Reading a kinase surface through mutations in a minibinder

How can a small helical protein hold a surface that is partly greasy and partly charged? The site here, on a mitogen-activated protein kinase kinase kinase from Pentapetalae, mixes exposed hydrocarbon with lysines, arginines and glutamates. A binder must cover the former without stranding the latter, since a charge taken out of water needs a new partner.

The target sequence is: MNIWQSDRRRHVIANWEKGRLLGRGSFGSVYEGYAAGGFFFAVKEVQLLDQGNQEIQTKQCIYQIEQEIALLSQFNHPNIVQYYGTDKDEAKLYIFLELVSSGSLAEIYSRYHLKDSQVAAYTRQILHGLKYLHEHNVIHRDIKCANILVNVGGTVRLADFGLAKVTEFNNLIKSCKGTPCWMAPEVVNPKRRGGYGLPADIWSLGCTVLEMLIRRRPYSHLEPAQVLYRIGIGEPPPVPDFLSGLSQDFILKCLQVNPDDRPTAAELLDHPFLRRSSHA

The starting binder, 66 residues long, is: MLYFSEEDQEEFKRLMRELFRHLQKNEPERVEDFLDWLRGFGDYVDGINELVEELEEEDREYRRRR

The two are predicted to dock like this:
């Protein structure tokens, strides 16, 4: 081993090249990036609006996004995707992220039928990442299989935590055209004074476990506006009877309409669904 | 505090009219709860109360013809 070790956190990404498209998400397209020193990363592109009467607001919004990403880059945990920083040009804002090689849980369940034990193993890791974020008072705001990345070694990483707050700010109305399927009732119910907090992520986690087990998004038979309404009146996605009793119990504890009734991430880590069974 | 562009508010109202007509035809028992839920957007979308009143009248007319 050489006597020099690279400092991964000290590198400012400069002189980088955009590579192949990795995917398209809620916040824009994601590309592979390559920088000096042989460093690979992921790049999210966000289109900048350049309208005359909004020019000052656009500059302030971009500055706020840059400051929030700098703050988020200070969080480090094995089960979250690292933020590295930002760059921009006249047309686009670039958000630099850790590259995770095996893709998302959405891609995985599309190709493979996951057993309960495999879903439990992924869910334990999701909860460790979520517990870390919640201990730092960070609400993820967009937990779903598409935002949960898996590396070659099987390590799960939560992607895009905090990003919904800064890139597509409080856009309930655009959810009528998007995919609201993981949103908690208090997020979409205009009568819930005080907004939403950490328990909203627990509802979304329950939806994510359901998603892995049924291999499709919650409410898959409904149009987005219909989904938004159903969630808004407190109607959770159906949990099929063919799922194991332990998986049903786990999901239903997460999908409680009253956010105060939902368990914390720490409490869910003790749920029997996540335990290894003994058949002695 | 949430702020919605005028364009987003108009698109929301258009989609809510479409959802109303779907519910009226296919799940009429949900119409009253839907309109109550929709009324809650009054602080975020201009003209929601007027929309709800319009749809309530339209529903009464639809039911009268049936």
């Amino acid at each position: 081993m050489n006597i020099w070790q690279s400092d991964r956190r000290r590198h400012v990404i400069a002189n980088w090249e955009k590579g192949r498209l990795l995917g398209r998400g809620s916040f824009g397209s994601v590309y592979e990036g390559y920088a000096a020193g042989g460093f690979f990363f992921a790049v999210k592109e966000v289109q900048l609006l350049d309208q005359g009467n909004q020019e000052i607001q656009t500059k302030q919004c971009i500055y706020q996004i840059e400051q929030e990403i700098a703050l988020l880059s200070q969080f480090n945990h094995p089960n979250i995707v690292q933020y590295y920083g930002t760059d921009k040009d006249e047309a686009k804002l670039y958000i630099f992220l850790e590259l995770v090689s095996s893709g998302s849980l959405a891609e995985i369940y599309s190709r493979y039928h996951l057993k309960d034990s495999q879903v439990a193993a992924y869910t334990r890791q999701i909860l460790h990442g979520l517990k870390y974020l919640h201990e730092h008072n960070v609400i993820h705001r967009d937990i779903k299989c598409a935002n949960i990345l898996v590396n070659v070694g099987g390590t799960v990483r939560l992607a895009d935590f905090g990003l919904a707050k800064v890139t597509e700010f409080n856009n309930l109305i655009k959810s009528c055209k998007g995919t609201p399927c993981w949103m908690a009732p208090e997020v979409v119910n205009p009568k819930r004074r005080g907004g939403y907090g950490l328990p909203a992520d627990i509802w979304s986690l329950g939806c994510t476990v359901l998603e892995m087990l049924i291999r499709r998004r919650p409410y898959s038979h409904l149009e987005p506006a219909q989904v938004l309404y159903r969630i808004g009146i407190g109607e959770p996605p159906p949990v099929p009877d063919f799922l194991s009793g332990l998986s049903q119990d786990f999901i239903l504890k997460c999908l409680q309409v009253n956010p105060d009734d939902r368990p914390t991430a720490a409490e869910l880590l003790d749920h029997p669904f996540l335990r290894r069974s003994s058949h002695a | 505090m949430l702020y919605f562009s005028e364009e987003d508010q108009e698109e929301f109202k258009r989609l809510m009219r479409e959802l109303f007509r779907h519910l009226q035809k296919n799940e009429p028992e949900r119409v009253e709860d839907f309109l109550d839920w929709l009324r809650g957007f009054g602080d975020y979308v201009d003209g929601i109360n007027e929309l709800v009143e319009e749809l309530e009248e339209e529903d009464r007319e639809y039911r009268r013809r049936r």

All structures and effects described here come from a structural model, so they are plausible predictions that no measurement has verified.

At the start, the binder's F4 in a loop and E11, F12 and L15 in helix 1 lie along target I173, C176 and K177. Binder L19, L23, F34 and W37 gather around target Y229, E27 and R30 meet nearby charges, and F41 and Y44 cover target P190. Each candidate carries mutations made on the template, the best design so far, and is compared with it.

How do F12->Y in helix 1 and R30->Q in helix 2 affect affinity for the target?

Result: Predicted affinity falls sharply, and the template stays. Binder F12 normally rests against target I173 and C176. Binder R30 lies along target Y229 and R230, makes a backbone hydrogen bond with Y229 and forms a salt bridge with target E235. The candidate has no reliable bound position. A hydroxyl in a greasy contact or the missing charge could be responsible, but the pair cannot tell us which.

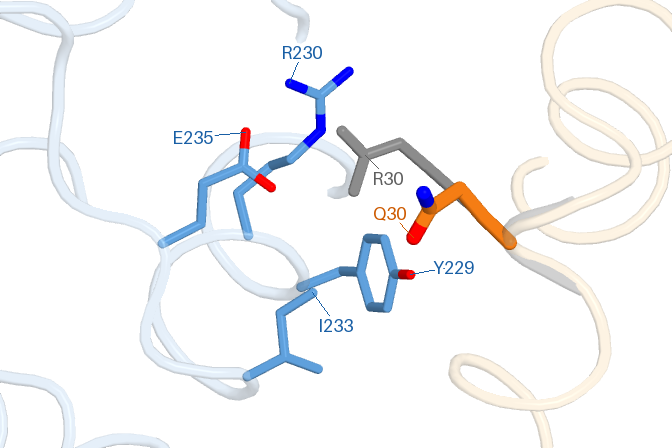
R30->Q, laid onto the earlier design's pose near target Y229, R230, I233 and E235, with the old side chain gray, the new one orange and target residues blue. The close-ups each come from a single predicted structure, whose polar contacts are dashed; a bond that most other predictions lack is treated as absent in the text.

Does binding survive H22->Y in helix 1 together with R30->Y?

Result: No, predicted binding weakens greatly, and both are dropped. In the template, binder H22 hydrogen bonds to target Q226. Tyrosine is bulkier than histidine and cannot replace the charge of R30. The model finds no convincing placement, and again either mutation could be the cause.

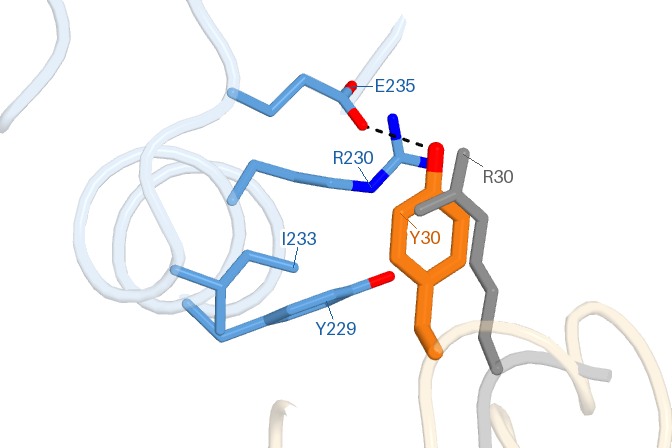
R30->Y beside target Y229, R230, I233 and E235.

Does R30->E alone compromise recognition of the target?

Result: Yes, predicted recognition suffers severely, and R30 stays. Reversing the charge might look attractive, because binder R30 sits close to the equally positive target R230. Yet glutamate would also face the negative target E235, and no dependable complex emerges. The pairing with E235 probably matters more than the repulsion from R230.

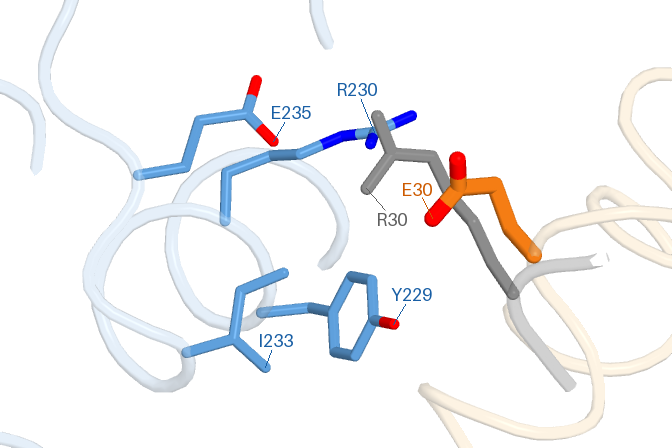
R30->E beside target Y229, R230, I233 and E235.

What does E27->Y, in the loop between helices 1 and 2, do to affinity?

Result: Predicted affinity drops steeply, and the template stands. Binder E27 forms a salt bridge with target R230, which neutral tyrosine cannot do, and the binder loses its well-defined position. E27 and R30 appear to form a charged clasp, each facing an opposite charge on the target.

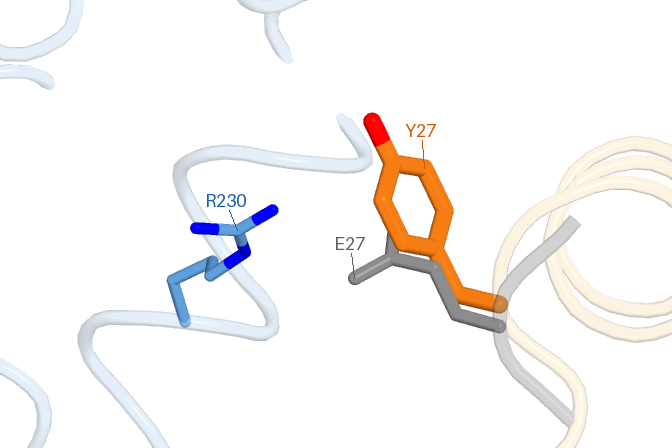
E27->Y beside target R230.

Does binding survive W37->F in helix 2?

Result: Yes, and it is predicted to improve, so this candidate becomes the template. Tryptophan rests on target L228, Y229 and G232. Phenylalanine keeps Y229 and G232 and here trades L228 for V188 and N189. Glycine has no side chain, leaving a surface that a flat ring can approach closely, and the smaller ring probably settles there more easily.

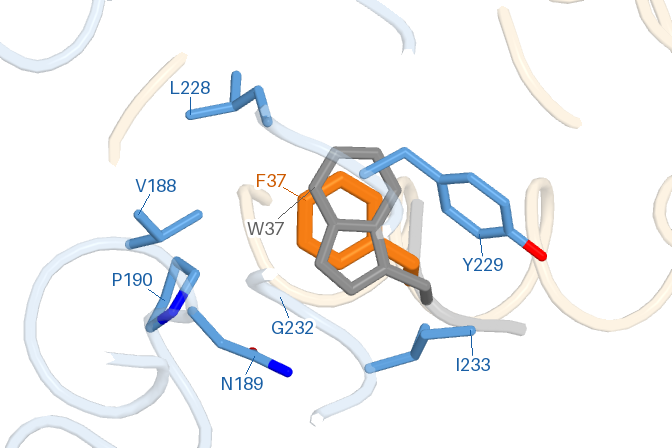
W37->F among target V188, N189, P190, L228, Y229, G232 and I233.

Do L15->E in helix 1 and R39->E in helix 2 compromise recognition?

Result: No, predicted recognition improves, and both enter the template. Binder L15 leans on target C176, whereas E15 only grazes C176 and K177. Binder R39 has no lasting partner, but E39 forms a salt bridge with target K191. Binder F4 and Y44 also gain contact with target F169. The new charge pair is an appealing explanation, although neither mutation is tested alone.

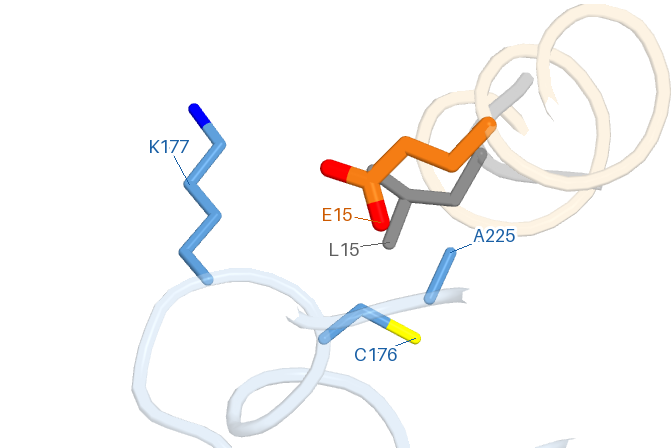
L15->E near target C176, K177 and A225.

How does affinity respond to F37->Y together with Y44->F, in the loop after helix 2?

Result: Predicted affinity decreases greatly, and neither is kept. With its added hydroxyl, binder residue 37 leaves target N189 and L228 for P190 and I233, while keeping Y229 and G232. Binder residue 44, stripped of its hydroxyl, stays on target P190 but exchanges F169 for R193. The bridge from binder E39 to target K191 disappears, as does the packing of binder R30 against target Y229. Together these small changes seem to disturb how helix 2 sits.

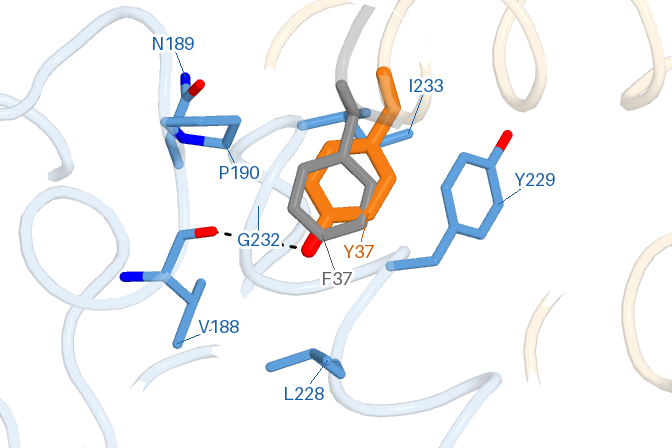
F37->Y among target V188, N189, P190, L228, Y229, G232 and I233.

Does binding come through E11->Y in helix 1 and F37->N intact?

Result: No, it is predicted to be far weaker, and the template is unchanged. Tyrosine cannot maintain binder E11's salt bridge with target K177. Small, polar asparagine is a poor substitute for a ring lying against target L228, Y229 and G232. The candidate cannot be placed with confidence, and either loss may contribute.

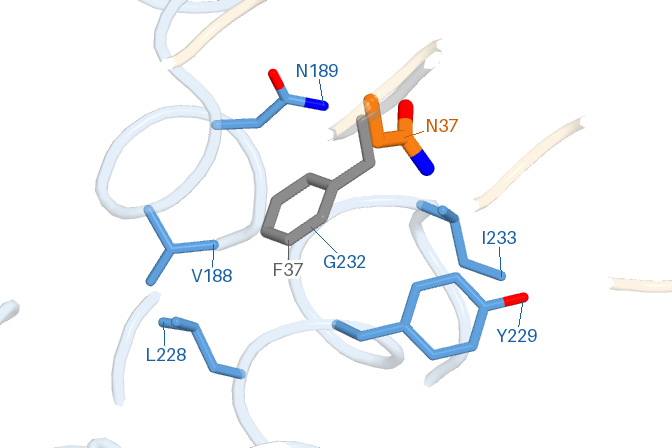
F37->N, laid onto the earlier design's pose near target V188, N189, L228, Y229, G232 and I233.

Do E27->K and F37->V compromise recognition?

Result: Yes, heavily so in the prediction, and both are discarded. Lysine puts a positive charge where binder E27 pairs with the positive target R230. Valine is greasy but much shorter than phenylalanine, and it suits a helix less well. No trustworthy binding arrangement appears. Since E27->Y is damaging by itself, the change at position 27 might be enough to explain this.

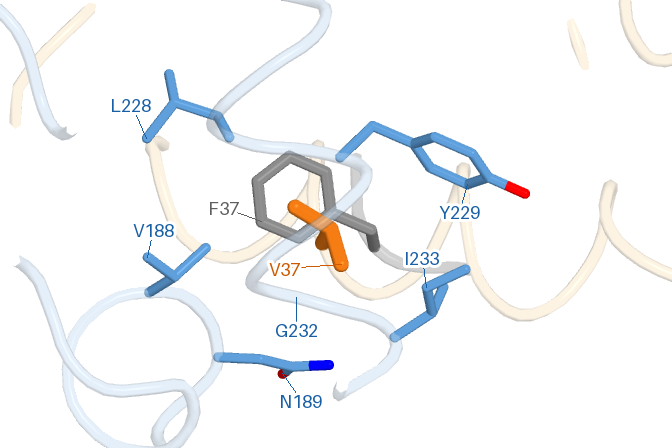
F37->V near target V188, N189, L228, Y229, G232 and I233.

What is the effect on affinity of R21->D in helix 1 and F41->Y in helix 2?

Result: Predicted affinity increases, and the template takes both. Binder residue 21 has no persistent target contact before or after. Binder Y41 still covers target P190, and its hydroxyl adds a hydrogen bond to the backbone of target V188. Elsewhere, binder D8 gains a salt bridge with target K177, while binder Y44 leaves target F169. A hydroxyl tends to pay when it finds a partner, which makes Y41 the likelier contributor, though D21 could act indirectly.

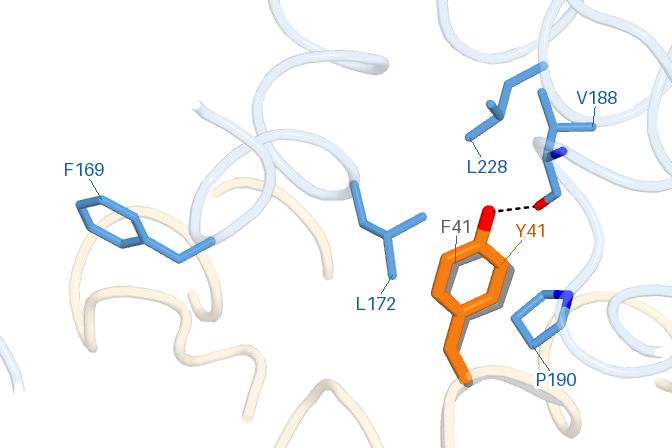
F41->Y near target F169, L172, V188, P190 and L228.

Does binding withstand E6->Q and L19->F, both in helix 1?

Result: No, predicted binding weakens markedly, and the template stays. Binder residue 6 makes no regular contact in either form. F19 touches the same target residues as L19, namely A225, Q226 and Y229, but the binder shifts and its F4 picks up target C176. The larger ring may push helix 1 out of place, though an effect of Q6 cannot be excluded.

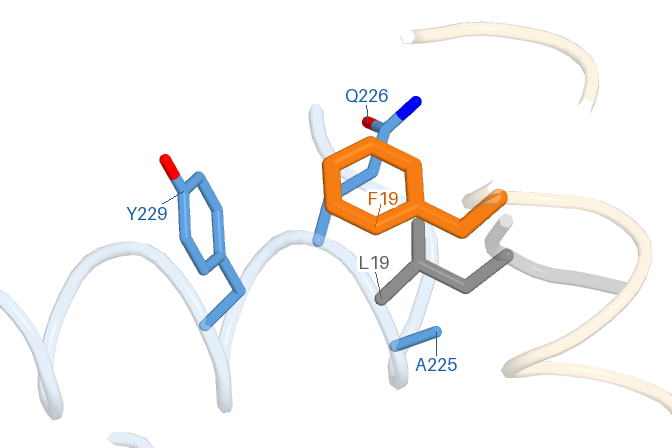
L19->F against target A225, Q226 and Y229.

Does D33->P in helix 2 compromise recognition?

Result: Yes, predicted recognition is much poorer, and D33 is retained. Both side chains merely brush target Y229 and I233, so the contacts do not explain the loss. Proline lacks the backbone hydrogen that a helix uses for bonding, and it may distort the stretch carrying binder R30, F34 and F37.

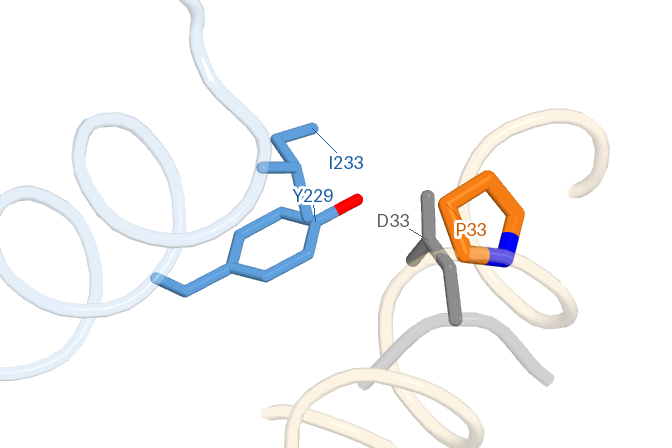
D33->P near target Y229 and I233.

How do F37->L and E39->W change affinity?

Result: Predicted affinity falls a long way, and neither is carried forward. Binder L37 keeps target N189, Y229 and G232 but misses L228. W39 scarcely reaches target K191, with which E39 forms a salt bridge, and binder L19 loses target A225. Thinner packing and the missing charge pair are both plausible causes.

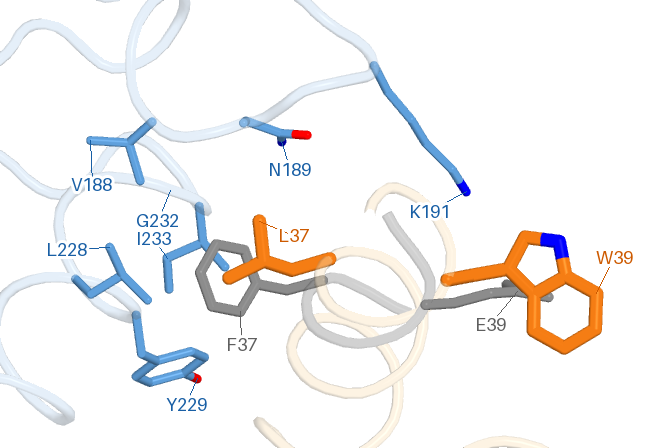
F37->L and E39->W near target V188, N189, K191, L228, Y229, G232 and I233.

Does binding survive E15->D together with F34->I in helix 2?

Result: No, it is predicted to weaken greatly, and the template holds. Binder E15 skims target C176 and A225, and the shorter D15 skims only A225. I34 meets target Y229 as F34 does, but binder L19 loses target A225 and binder F37 loses target N189. Both new residues favor helices less than those they replace, so the pair may loosen the fit around them.

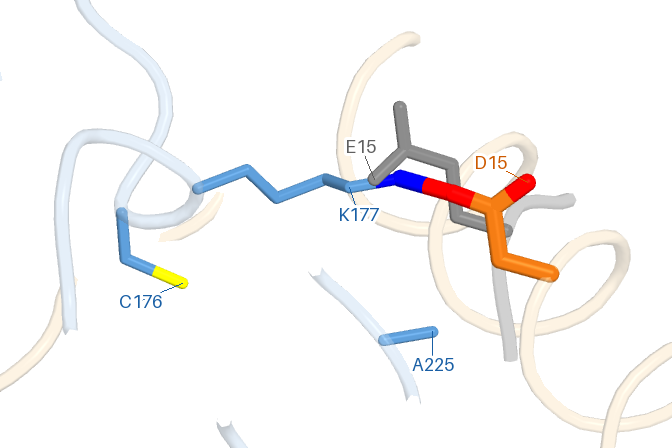
E15->D near target C176, K177 and A225.

Does R30->H compromise recognition?

Result: Yes, the prediction is far worse, and arginine remains. Binder H30 hydrogen bonds with target Y229, but gives up the packing along Y229 and R230 and the salt bridge with target E235. Binder Y41 gains target I173, while binder L19 loses target A225. Histidine is shorter and mostly neutral. As with every other replacement here, the inference is that this position needs arginine's reach and positive charge.

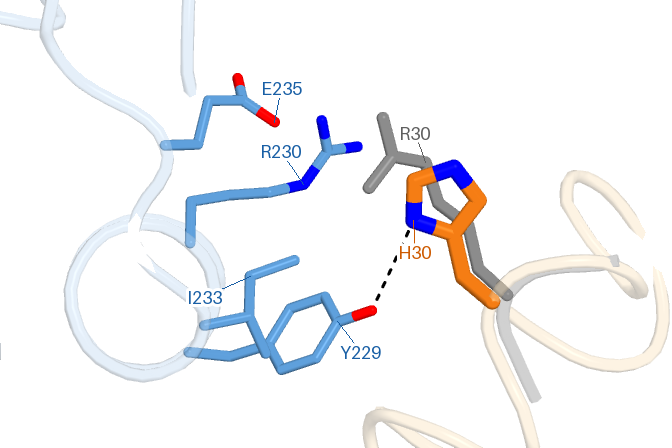
R30->H beside target Y229, R230, I233 and E235.

What happens to affinity with E7->W and E11->D, both in helix 1?

Result: There is no discernible effect on predicted affinity, so the template is kept. Binder residue 7 finds no stable partner in either form. D11 preserves the salt bridge with target K177 but not E11's packing against it. The binder shifts, and its D8 loses its own bridge to K177. This end of the interface seems to tolerate some rearrangement while an acid still meets the lysine.

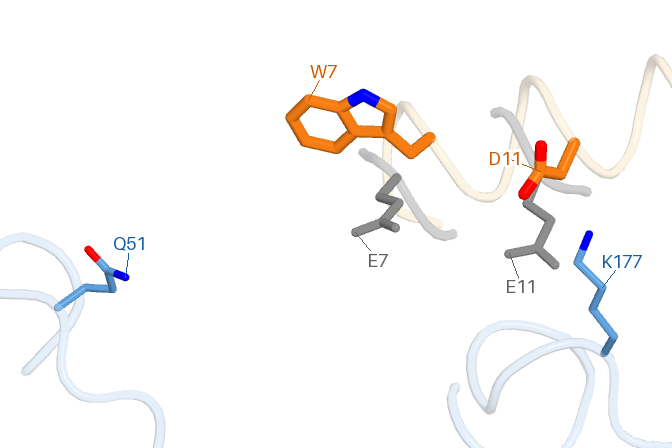
E7->W and E11->D near target Q51 and K177.

The best design overall carries L15->E, R21->D, W37->F, R39->E and F41->Y. It is predicted to bind far better than the starting binder, with a confidently modelled interface.

Its sequence is: MLYFSEEDQEEFKREMRELFDHLQKNEPERVEDFLDFLEGYGDYVDGINELVEELEEEDREYRRRR

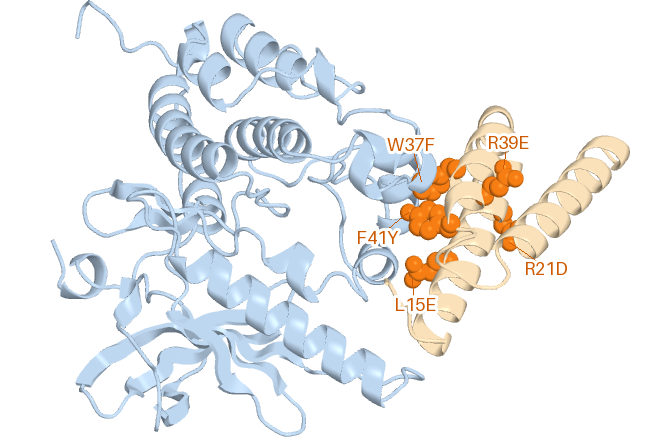
The whole final complex, with the target pale blue, the binder pale orange and the side chains that differ from the start as orange spheres.

What does this target want from a binder? The predictions favor a greasy center around target Y229, built from binder L19, F34 and F37. Phenylalanine is preferred to tryptophan at 37, while tyrosine, asparagine, valine and leucine there appear only in poorly performing double mutants. Binder F4 and F12 cover target I173, and tyrosines at 41 and 44 cover target P190, with Y41 also bonding to the backbone of target V188.

Around that center, the predictions favor matched charges. The clearest cases are binder E27 facing target R230 and binder R30 reaching target E235. Binder D8 and E11 supply acids for target K177, and D36 and E39 do the same for target K191. The predictions argue against removing or reversing the charges at 27 and 30, against proline at 33 and, less certainly, against extra bulk at 19 or a branched side chain in place of the ring at 34.